A site that mixes aromatic rings, loop prolines and charged side chains poses a chemical problem: a binder has to cover the oily surface without stranding polar groups away from water. Here the site belongs to a DUF4440 domain-containing protein from Streptosporangiaceae, and its partner is a helical minibinder of 66 residues.

Target sequence: MAGTLLDDLYEAERRLQKAQLLGDVEELDRLLDERLVFTGPPDGRLHTEAKPLDLHNHRSRTQVMTKVAEEDLTVVVSGTTGVTCFLGTLEGAFAGEPFAGRLRYTRTWVHTDEYGWRVLAAHASEA

Starting binder sequence: MSEPLSEEEVEELAEEARRRFRRQGIDPTGDPARVVLALYFFFGYGYPDLSPANLRRIRHAVMAER

Structure prediction before any mutation:
Amino acid sequence: MAGTLLDDLYEAERRLQKAQLLGDVEELDRLLDERLVFTGPPDGRLHTEAKPLDLHNHRSRTQVMTKVAEEDLTVVVSGTTGVTCFLGTLEGAFAGEPFAGRLRYTRTWVHTDEYGWRVLAAHASEA
Amino acid sequence: MSEPLSEEEVEELAEEARRRFRRQGIDPTGDPARVVLALYFFFGYGYPDLSPANLRRIRHAVMAER
């Protein structure tokens, strides 16, 4: 059971990164929990309405990704909780302004038989 | 939200961003692409309706280090 959930989480992380690269709002909606909380650079500011804001930025094309890459991916599963950690490389444009950077990510995921893995929380810090 | 920010409003947001950059040791006059990434995470989640034109004005003010 844990091994099957482990493989599914590897796949979910890769699905999420592909969805970000393509701006695939429907897939993002499937992979993000309604309760998603996010803390990000530069100072770890907490965003408790992270899902609707993230979907809005992709749908409006305010955020357009041209590179989403990972290295050092580590995946941990404990019951129905999962964690993915990786060093991400992101490139794209925000509101028409090009961006690029490296971010150390930790995502916390929850699993149910109904929907599979969904991201409940994430942290990104500048590497 | 669709209206242009006043010059004073732009500078106030730029000053807040510069303070946060300094606390984290981030050089706002360095690589523009990294500055934009940080502004995206800071303003994109806190100001979801901020127009592209206004964001560019804020980025320019932040990078001018005034």
């Amino acid at each position: 059971m844990a091994g099957t959930l482990l493989d599914d989480l590897y796949e979910a992380e890769r699905r999420l990164q592909k969805a970000q690269l393509l701006g695939d709002v429907e897939e993002l909606d499937r992979l993000l929990d309604e309760r998603l909380v996010f803390t990000g650079p530069p100072d770890g500011r907490l965003h408790t309405e992270a899902k609707p804001l993230d979907l809005h930025n992709h749908r409006s094309r305010t955020q357009v990704m041209t590179k989403v890459a990972e290295e050092d991916l580590t995946v941990v599963v404990s019951g129905t909780t999962g964690v993915t950690c990786f060093l991400g490389t992101l490139e794209g444009a925000f509101a028409g302004e090009p961006f690029a950077g490296r971010l150390r990510y930790t995502r916390t995921w929850v699993h149910t038989d109904e929907y599979g893995w969904r991201v409940l929380a994430a942290h990104a810090s500048e590497a | 939200m669709s209206e242009p920010l006043s010059e004073e409003e732009v500078e106030e947001l730029a000053e807040e961003a510069r303070r946060r950059f300094r606390r984290q040791g981030i050089d706002p006059t360095g690589d523009p692409a990294r500055v934009v990434l940080a502004l995206y995470f800071f303003f994109g989640y806190g100001y979801p309706d901020l127009s592209p034109a206004n964001l560019r004005r804020i980025r320019h003010a932040v990078m001018a280090e005034r």

All structures, and the effects of all substitutions, are computed rather than measured. Each mutant is built on and compared with the template, the best design so far. The first template is the starting binder, which cannot be placed reliably on the target, so its contacts are unknown.

## R34V

Binder R34, in helix 2, has no known partner. What happens to predicted binding when the binder carries R34V?

Prediction: Binding probably deteriorates. The mutant's placement is also uncertain, so no contact explains the loss, though arginine's charge or reach may matter.

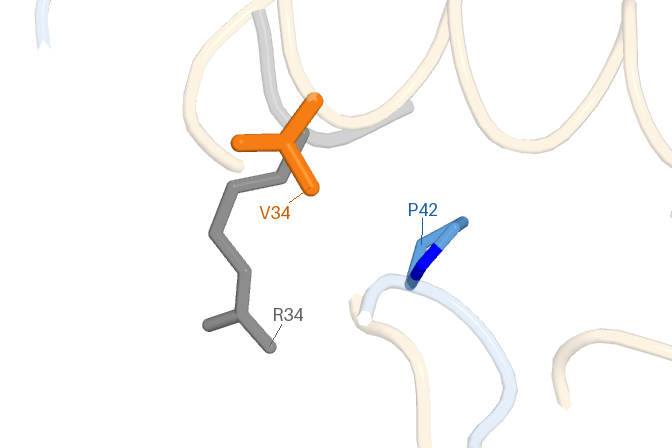
R34V near target P42, with the old binder laid onto the new pose, the old side chain gray, the new one orange and the target's residues blue. Here and below, any dashes link polar atoms that lie close in one sampled model; the text goes by what most predictions agree on, which may be fewer bonds.

## R20E

R20E reverses a charge in binder helix 1. Is this mutant likely to gain or lose modelled affinity?

Prediction: Likely neither; affinity probably holds. No dependable pose emerges, and the charge here seems to matter little in this template, which stays unchanged.

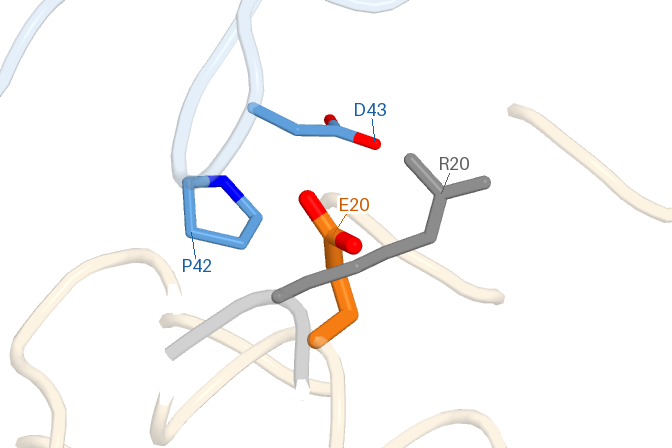
R20E beside target P42 and D43.

## G44H

G44H adds a ring where binder helix 2 has no side chain. Does predicted binding survive intact?

Prediction: No, it weakens. The contacts are unresolved, but histidine may need more room than this position offers.

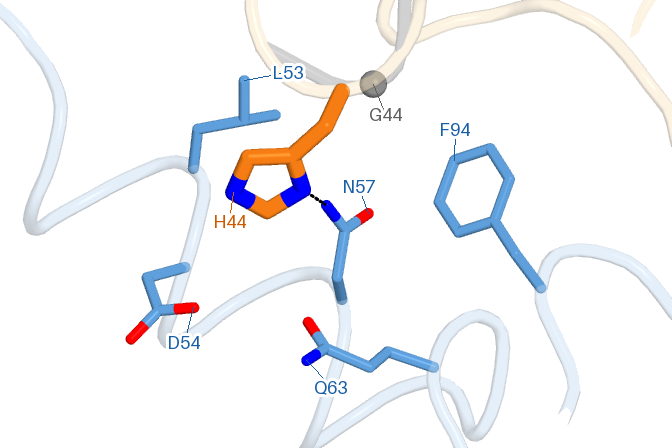
G44H with target L53, D54, N57, Q63 and F94.

## F42Y

Binder F42, in helix 2, has no assigned contacts. How does computed binding respond when F42Y adds a hydroxyl?

Prediction: Binding probably stays level. Y42 can be placed against target P42 and R45, with a backbone hydrogen bond to the latter. These contacts bring no clear advantage, and the template keeps phenylalanine.

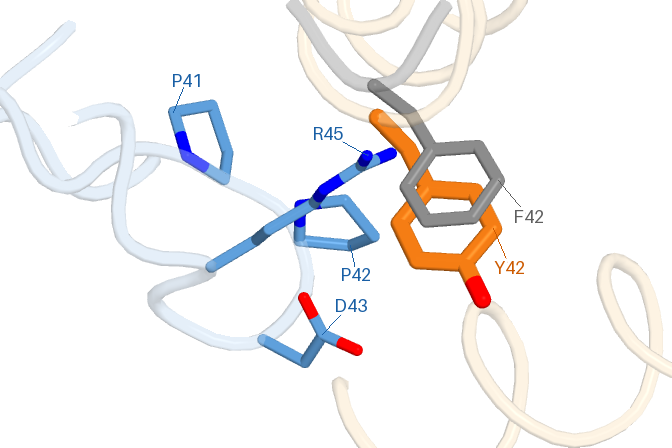
F42Y with target P41, P42, D43 and R45.

## R20H/F42Y

This mutant pairs the same tyrosine with a histidine in binder helix 1. Should R20H/F42Y be expected to gain or lose affinity?

Prediction: Likely neither. The pose is uncertain this time, which argues for caution about the tyrosine's earlier contacts. Neither substitution is kept.

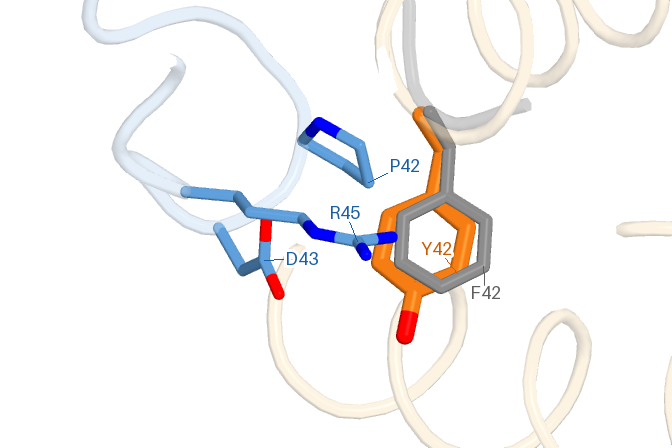
The F42Y substitution of this pair, with target P42, D43 and R45.

## L37P

Binder L37 lies within helix 2, its partners unknown. Does modelled binding survive L37P intact?

Prediction: No, it weakens. No contacts can be read, but proline lacks the amide hydrogen that helical bonding uses and may distort the helix.

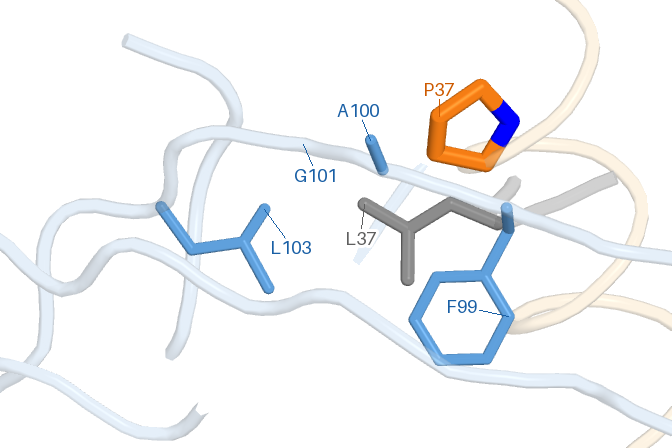
L37P with target F99, A100, G101 and L103.

## G46D/P52I

Binder G46 sits in helix 2 and P52 in helix 3, both without known partners. What happens to predicted binding with G46D/P52I?

Prediction: Binding probably deteriorates. The placement remains unreliable, and this mutant alone cannot show which substitution is responsible.

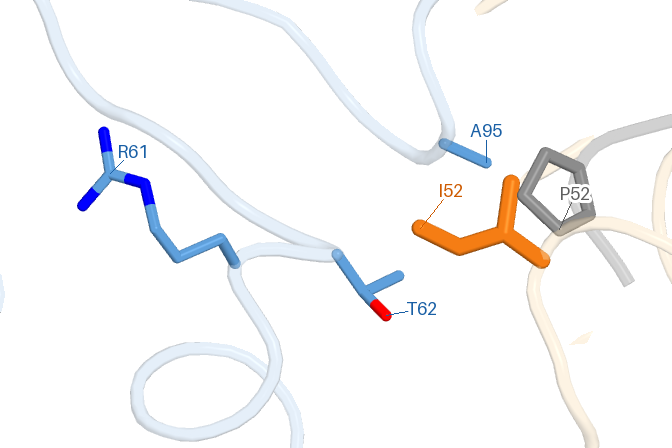
The P52I substitution of this pair, with target R61, T62 and A95.

## L37M

L37M trades the branched leucine in binder helix 2 for a flexible chain. Is computed affinity likely to rise or fall?

Prediction: Likely neither; it probably holds, and leucine stays. The pose is unresolved, but unlike proline, methionine suits a helix and preserves the hydrophobic bulk, which may explain the tolerance.

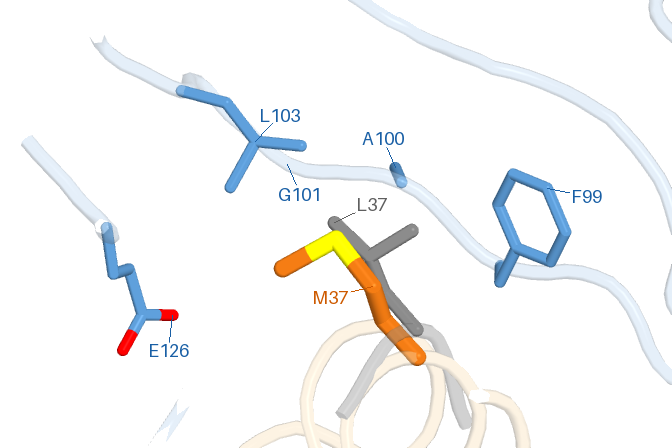
L37M with target F99, A100, G101, L103 and E126.

## F41I

F41I replaces an aromatic ring in binder helix 2 with an aliphatic group. Does predicted binding come through intact?

Prediction: Yes, intact, though the template is not replaced. Contacts remain unknown, and the ring itself appears dispensable in this background.

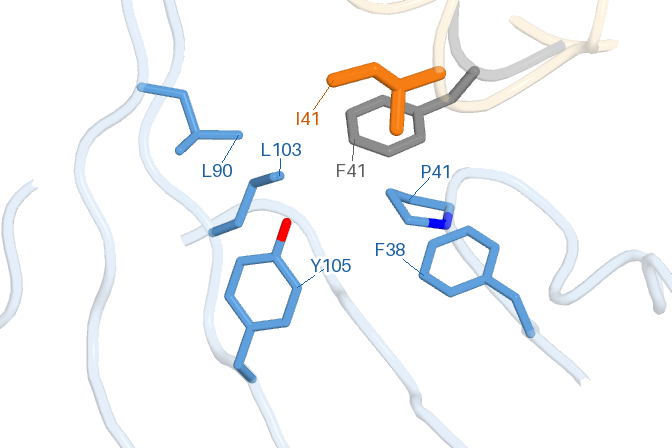
F41I with target F38, P41, L90, L103 and Y105.

## Y40S/Y45V

Binder Y40 and Y45, in helix 2, have no established contacts. What happens to modelled binding when the binder carries Y40S/Y45V?

Prediction: Binding probably stays level. S40 rests against target F94, and V45 against target H47 and L53. Smaller residues can apparently reach this surface, but their separate effects are unknown and neither is kept.

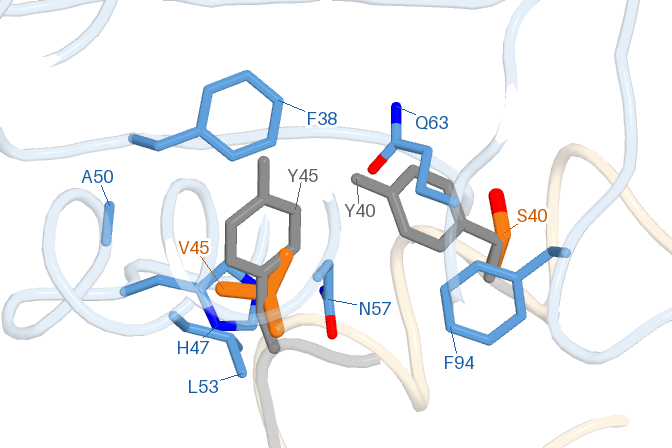
Y40S/Y45V with target F38, H47, A50, L53, N57, Q63 and F94.

## F21E

F21E puts an acid in place of a ring in binder helix 1. Is the mutant expected to gain or lose affinity?

Prediction: Likely to lose affinity. With no trustworthy pose, one can only suppose that a charge is unwelcome in a spot that favors a hydrophobic group.

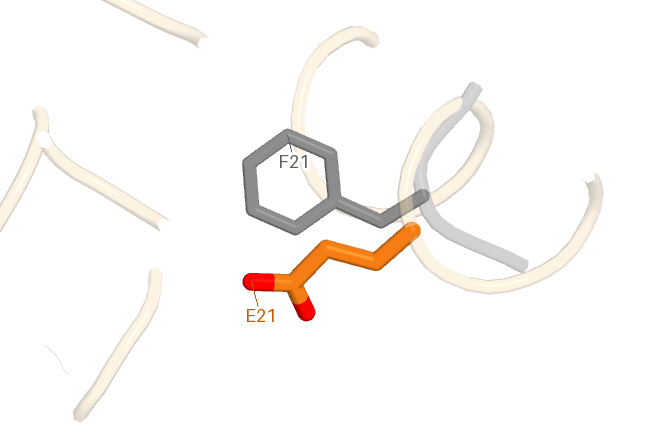
F21E, with the old binder laid onto the new pose and no target residue close enough to be drawn.

## F41R

F41R brings a positive charge to binder helix 2. Does computed binding survive intact?

Prediction: No, it weakens. Contacts again cannot be assigned, but since isoleucine is tolerated, the position probably prefers a nonpolar side chain.

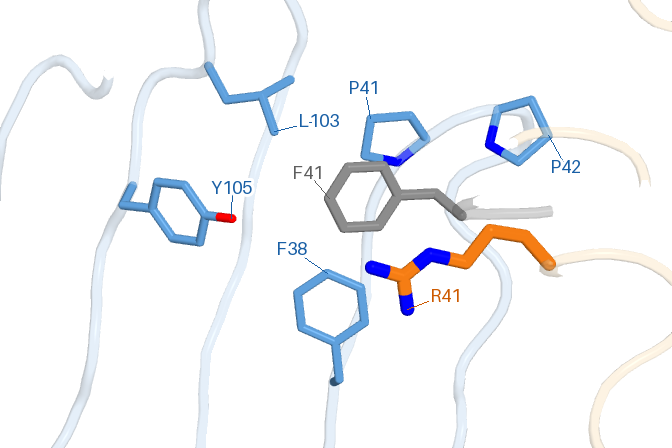
F41R with target F38, P41, P42, L103 and Y105.

## A38M

Binder A38 offers only a methyl group from helix 2 and has no known partner. What happens to predicted binding with A38M?

Prediction: Binding probably improves, and by a large margin. The binder now takes a well-defined pose, with M38 against target P41, P42 and E126. The long, pliable side chain plausibly fills space beside the proline rings that alanine cannot reach. This mutant becomes the template.

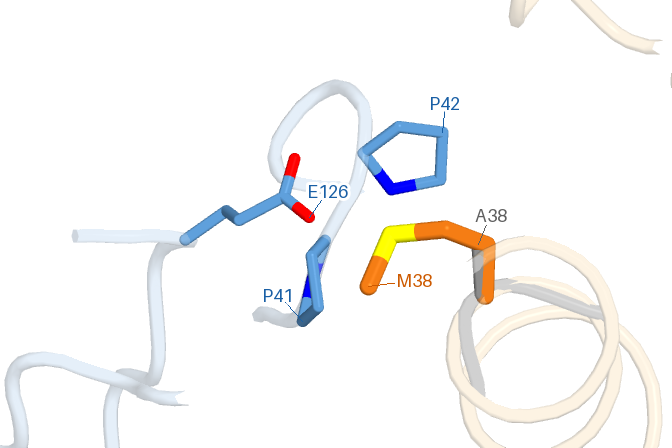
A38M with target P41, P42 and E126.

## R34P

In the new template, binder R34 lies against target E126 and forms a salt bridge with it. Is R34P likely to gain or lose modelled affinity?

Prediction: Likely to lose affinity. P34 only grazes target A100, the salt bridge is gone, and binder I26 loses touch with target P42. Valine also fares poorly here, which suggests that losing arginine matters beyond any strain from proline. R34 stays.

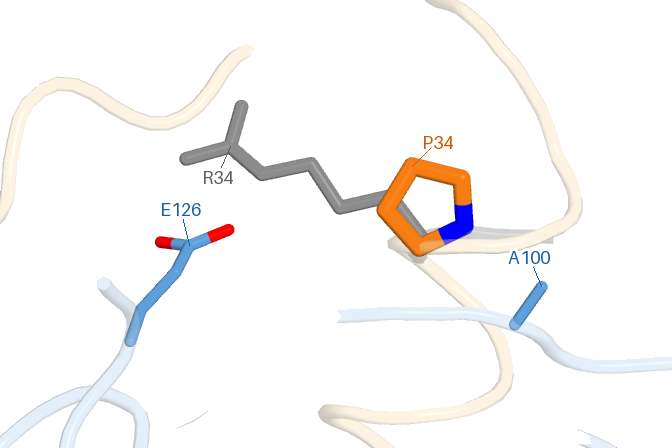
R34P with target A100 and E126.

## Y40M

Binder Y40, in helix 2, touches target Q63 and F94 and hydrogen-bonds to the glutamine. Does predicted binding survive Y40M intact?

Prediction: Yes, and it improves. M40 gives up the hydrogen bond but keeps both neighbors and also reaches target F99. A flexible nonpolar chain may fit among these rings better than tyrosine, while the serine tried earlier reaches only target F94. Y40M joins A38M in the template.

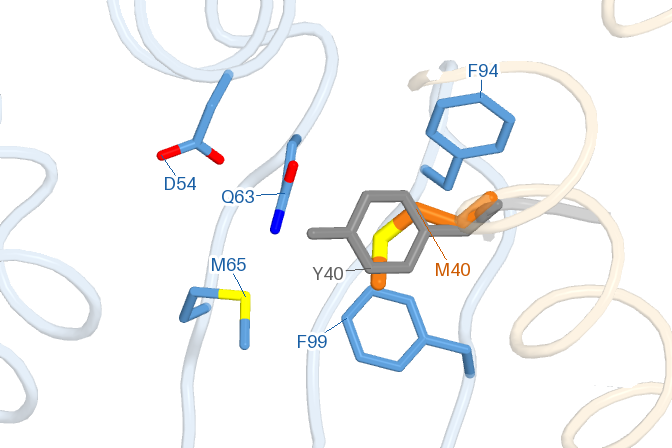
Y40M with target D54, Q63, M65, F94 and F99.

## P52I

Binder P52, in helix 3, contacts target A95. What happens to computed binding when P52I is the only substitution?

Prediction: Binding probably stays level. I52 touches target T62 as well as A95, to no evident benefit, so proline stays. This points to G46D as the cause of the earlier pair's decline, although the templates differ.

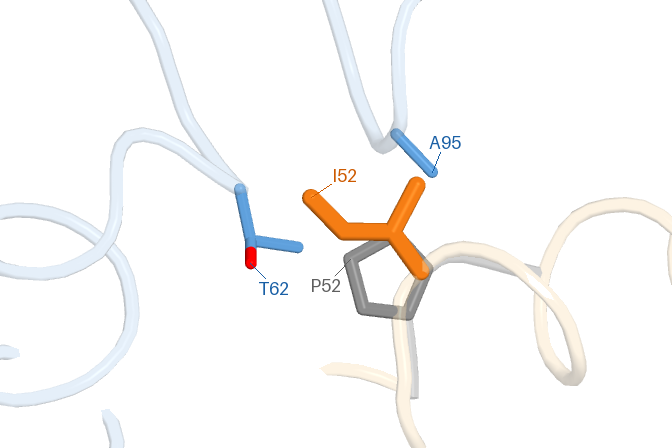
P52I with target T62 and A95.

## R59F

Binder R59, in helix 3, forms a salt bridge with target E97. Should R59F be expected to gain or lose affinity?

Prediction: Likely to gain affinity. F59 settles against target F94 and E97. Elsewhere, binder H60 gains a hydrogen bond to target E97, binder Y47 gains one to target R45, and binder R56 meets target A95. Covering an aromatic ring may be worth more than the salt bridge, especially as the glutamate finds another partner. R59F is carried forward.

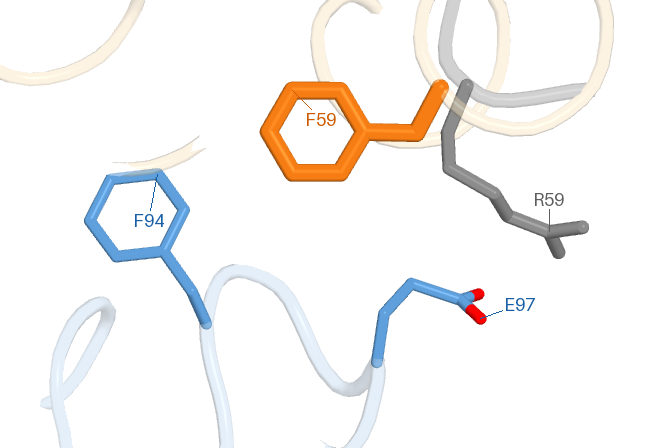
R59F with target F94 and E97.

## F21L/F42I

Binder F21, in helix 1, touches target P42, while binder F42, in helix 2, touches target R45. Does modelled binding survive F21L/F42I intact?

Prediction: Yes, and it improves. L21 and I42 both meet target P42, and binder Y45 gains contact with target F38. In exchange, binder I26 leaves target P42, and binder F41 loses its contact with target L90 and its backbone hydrogen bond to target H47. The smaller side chains may let the helices reseat around the proline loop, though neither can be credited alone. Both are kept.

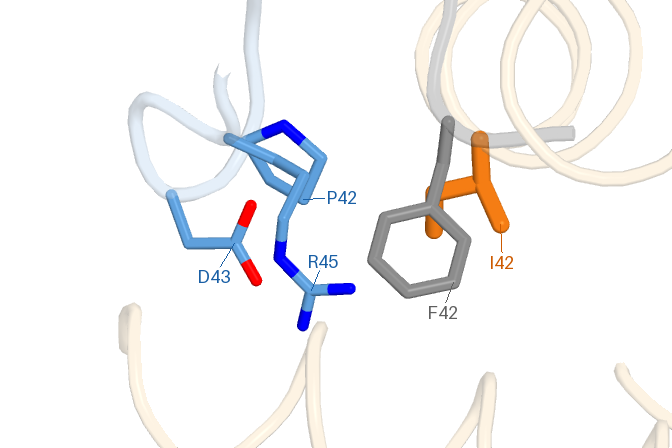
The F42I substitution of this pair, with target P42, D43 and R45.

## What the target asks of a binder

The best design of the series carries F21L/A38M/Y40M/F42I/R59F. Its interface is modelled with confidence, and it is predicted to bind far better than the starting binder.

Final binder sequence: MSEPLSEEEVEELAEEARRRLRRQGIDPTGDPARVVLMLMFIFGYGYPDLSPANLRRIFHAVMAER

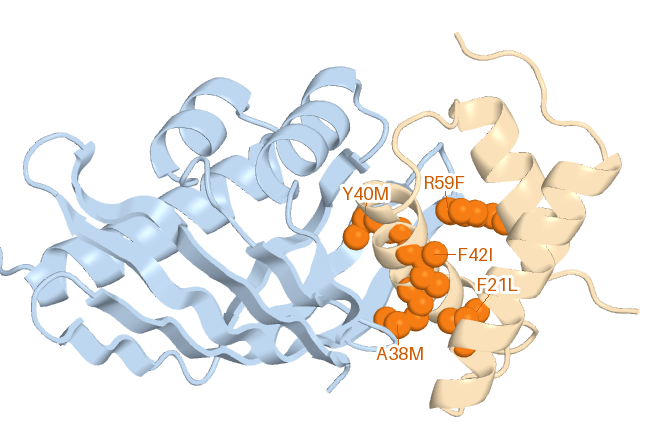
The whole final complex, with the target pale blue, the binder pale orange and the side chains that differ from the start as orange spheres.

The predictions favor a hydrophobic face on binder helix 2. Methionine at position 38, against target P41 and P42, gives the largest predicted gain, and the aliphatic pair at binder positions 21 and 42 lines the same loop. Binder L37 lies along target F99, G101 and L103, and binder F41 meets target F38, P41 and L103. Each tolerates another nonpolar side chain, at least in the starting binder. Around target F94, the preference is for methionine at binder position 40 and phenylalanine at 59.

Polar contacts border this face. The best supported is the salt bridge from binder R34 to target E126. Binder Y45 and H60 hydrogen-bond to target D54 and E97 respectively, but neither is tested alone. Binder R20 pairs with target D43 while sitting near the like charge of target R45, so its net value may be small.

The predictions disfavor replacing binder R34 with valine or proline, or placing proline at 37, glutamate at 21 or arginine at 41. They also favor keeping the glycines of binder helix 2: histidine fares poorly at 44, where glycine makes a backbone hydrogen bond to target N57, and aspartate at 46 is a likely, though less certain, liability.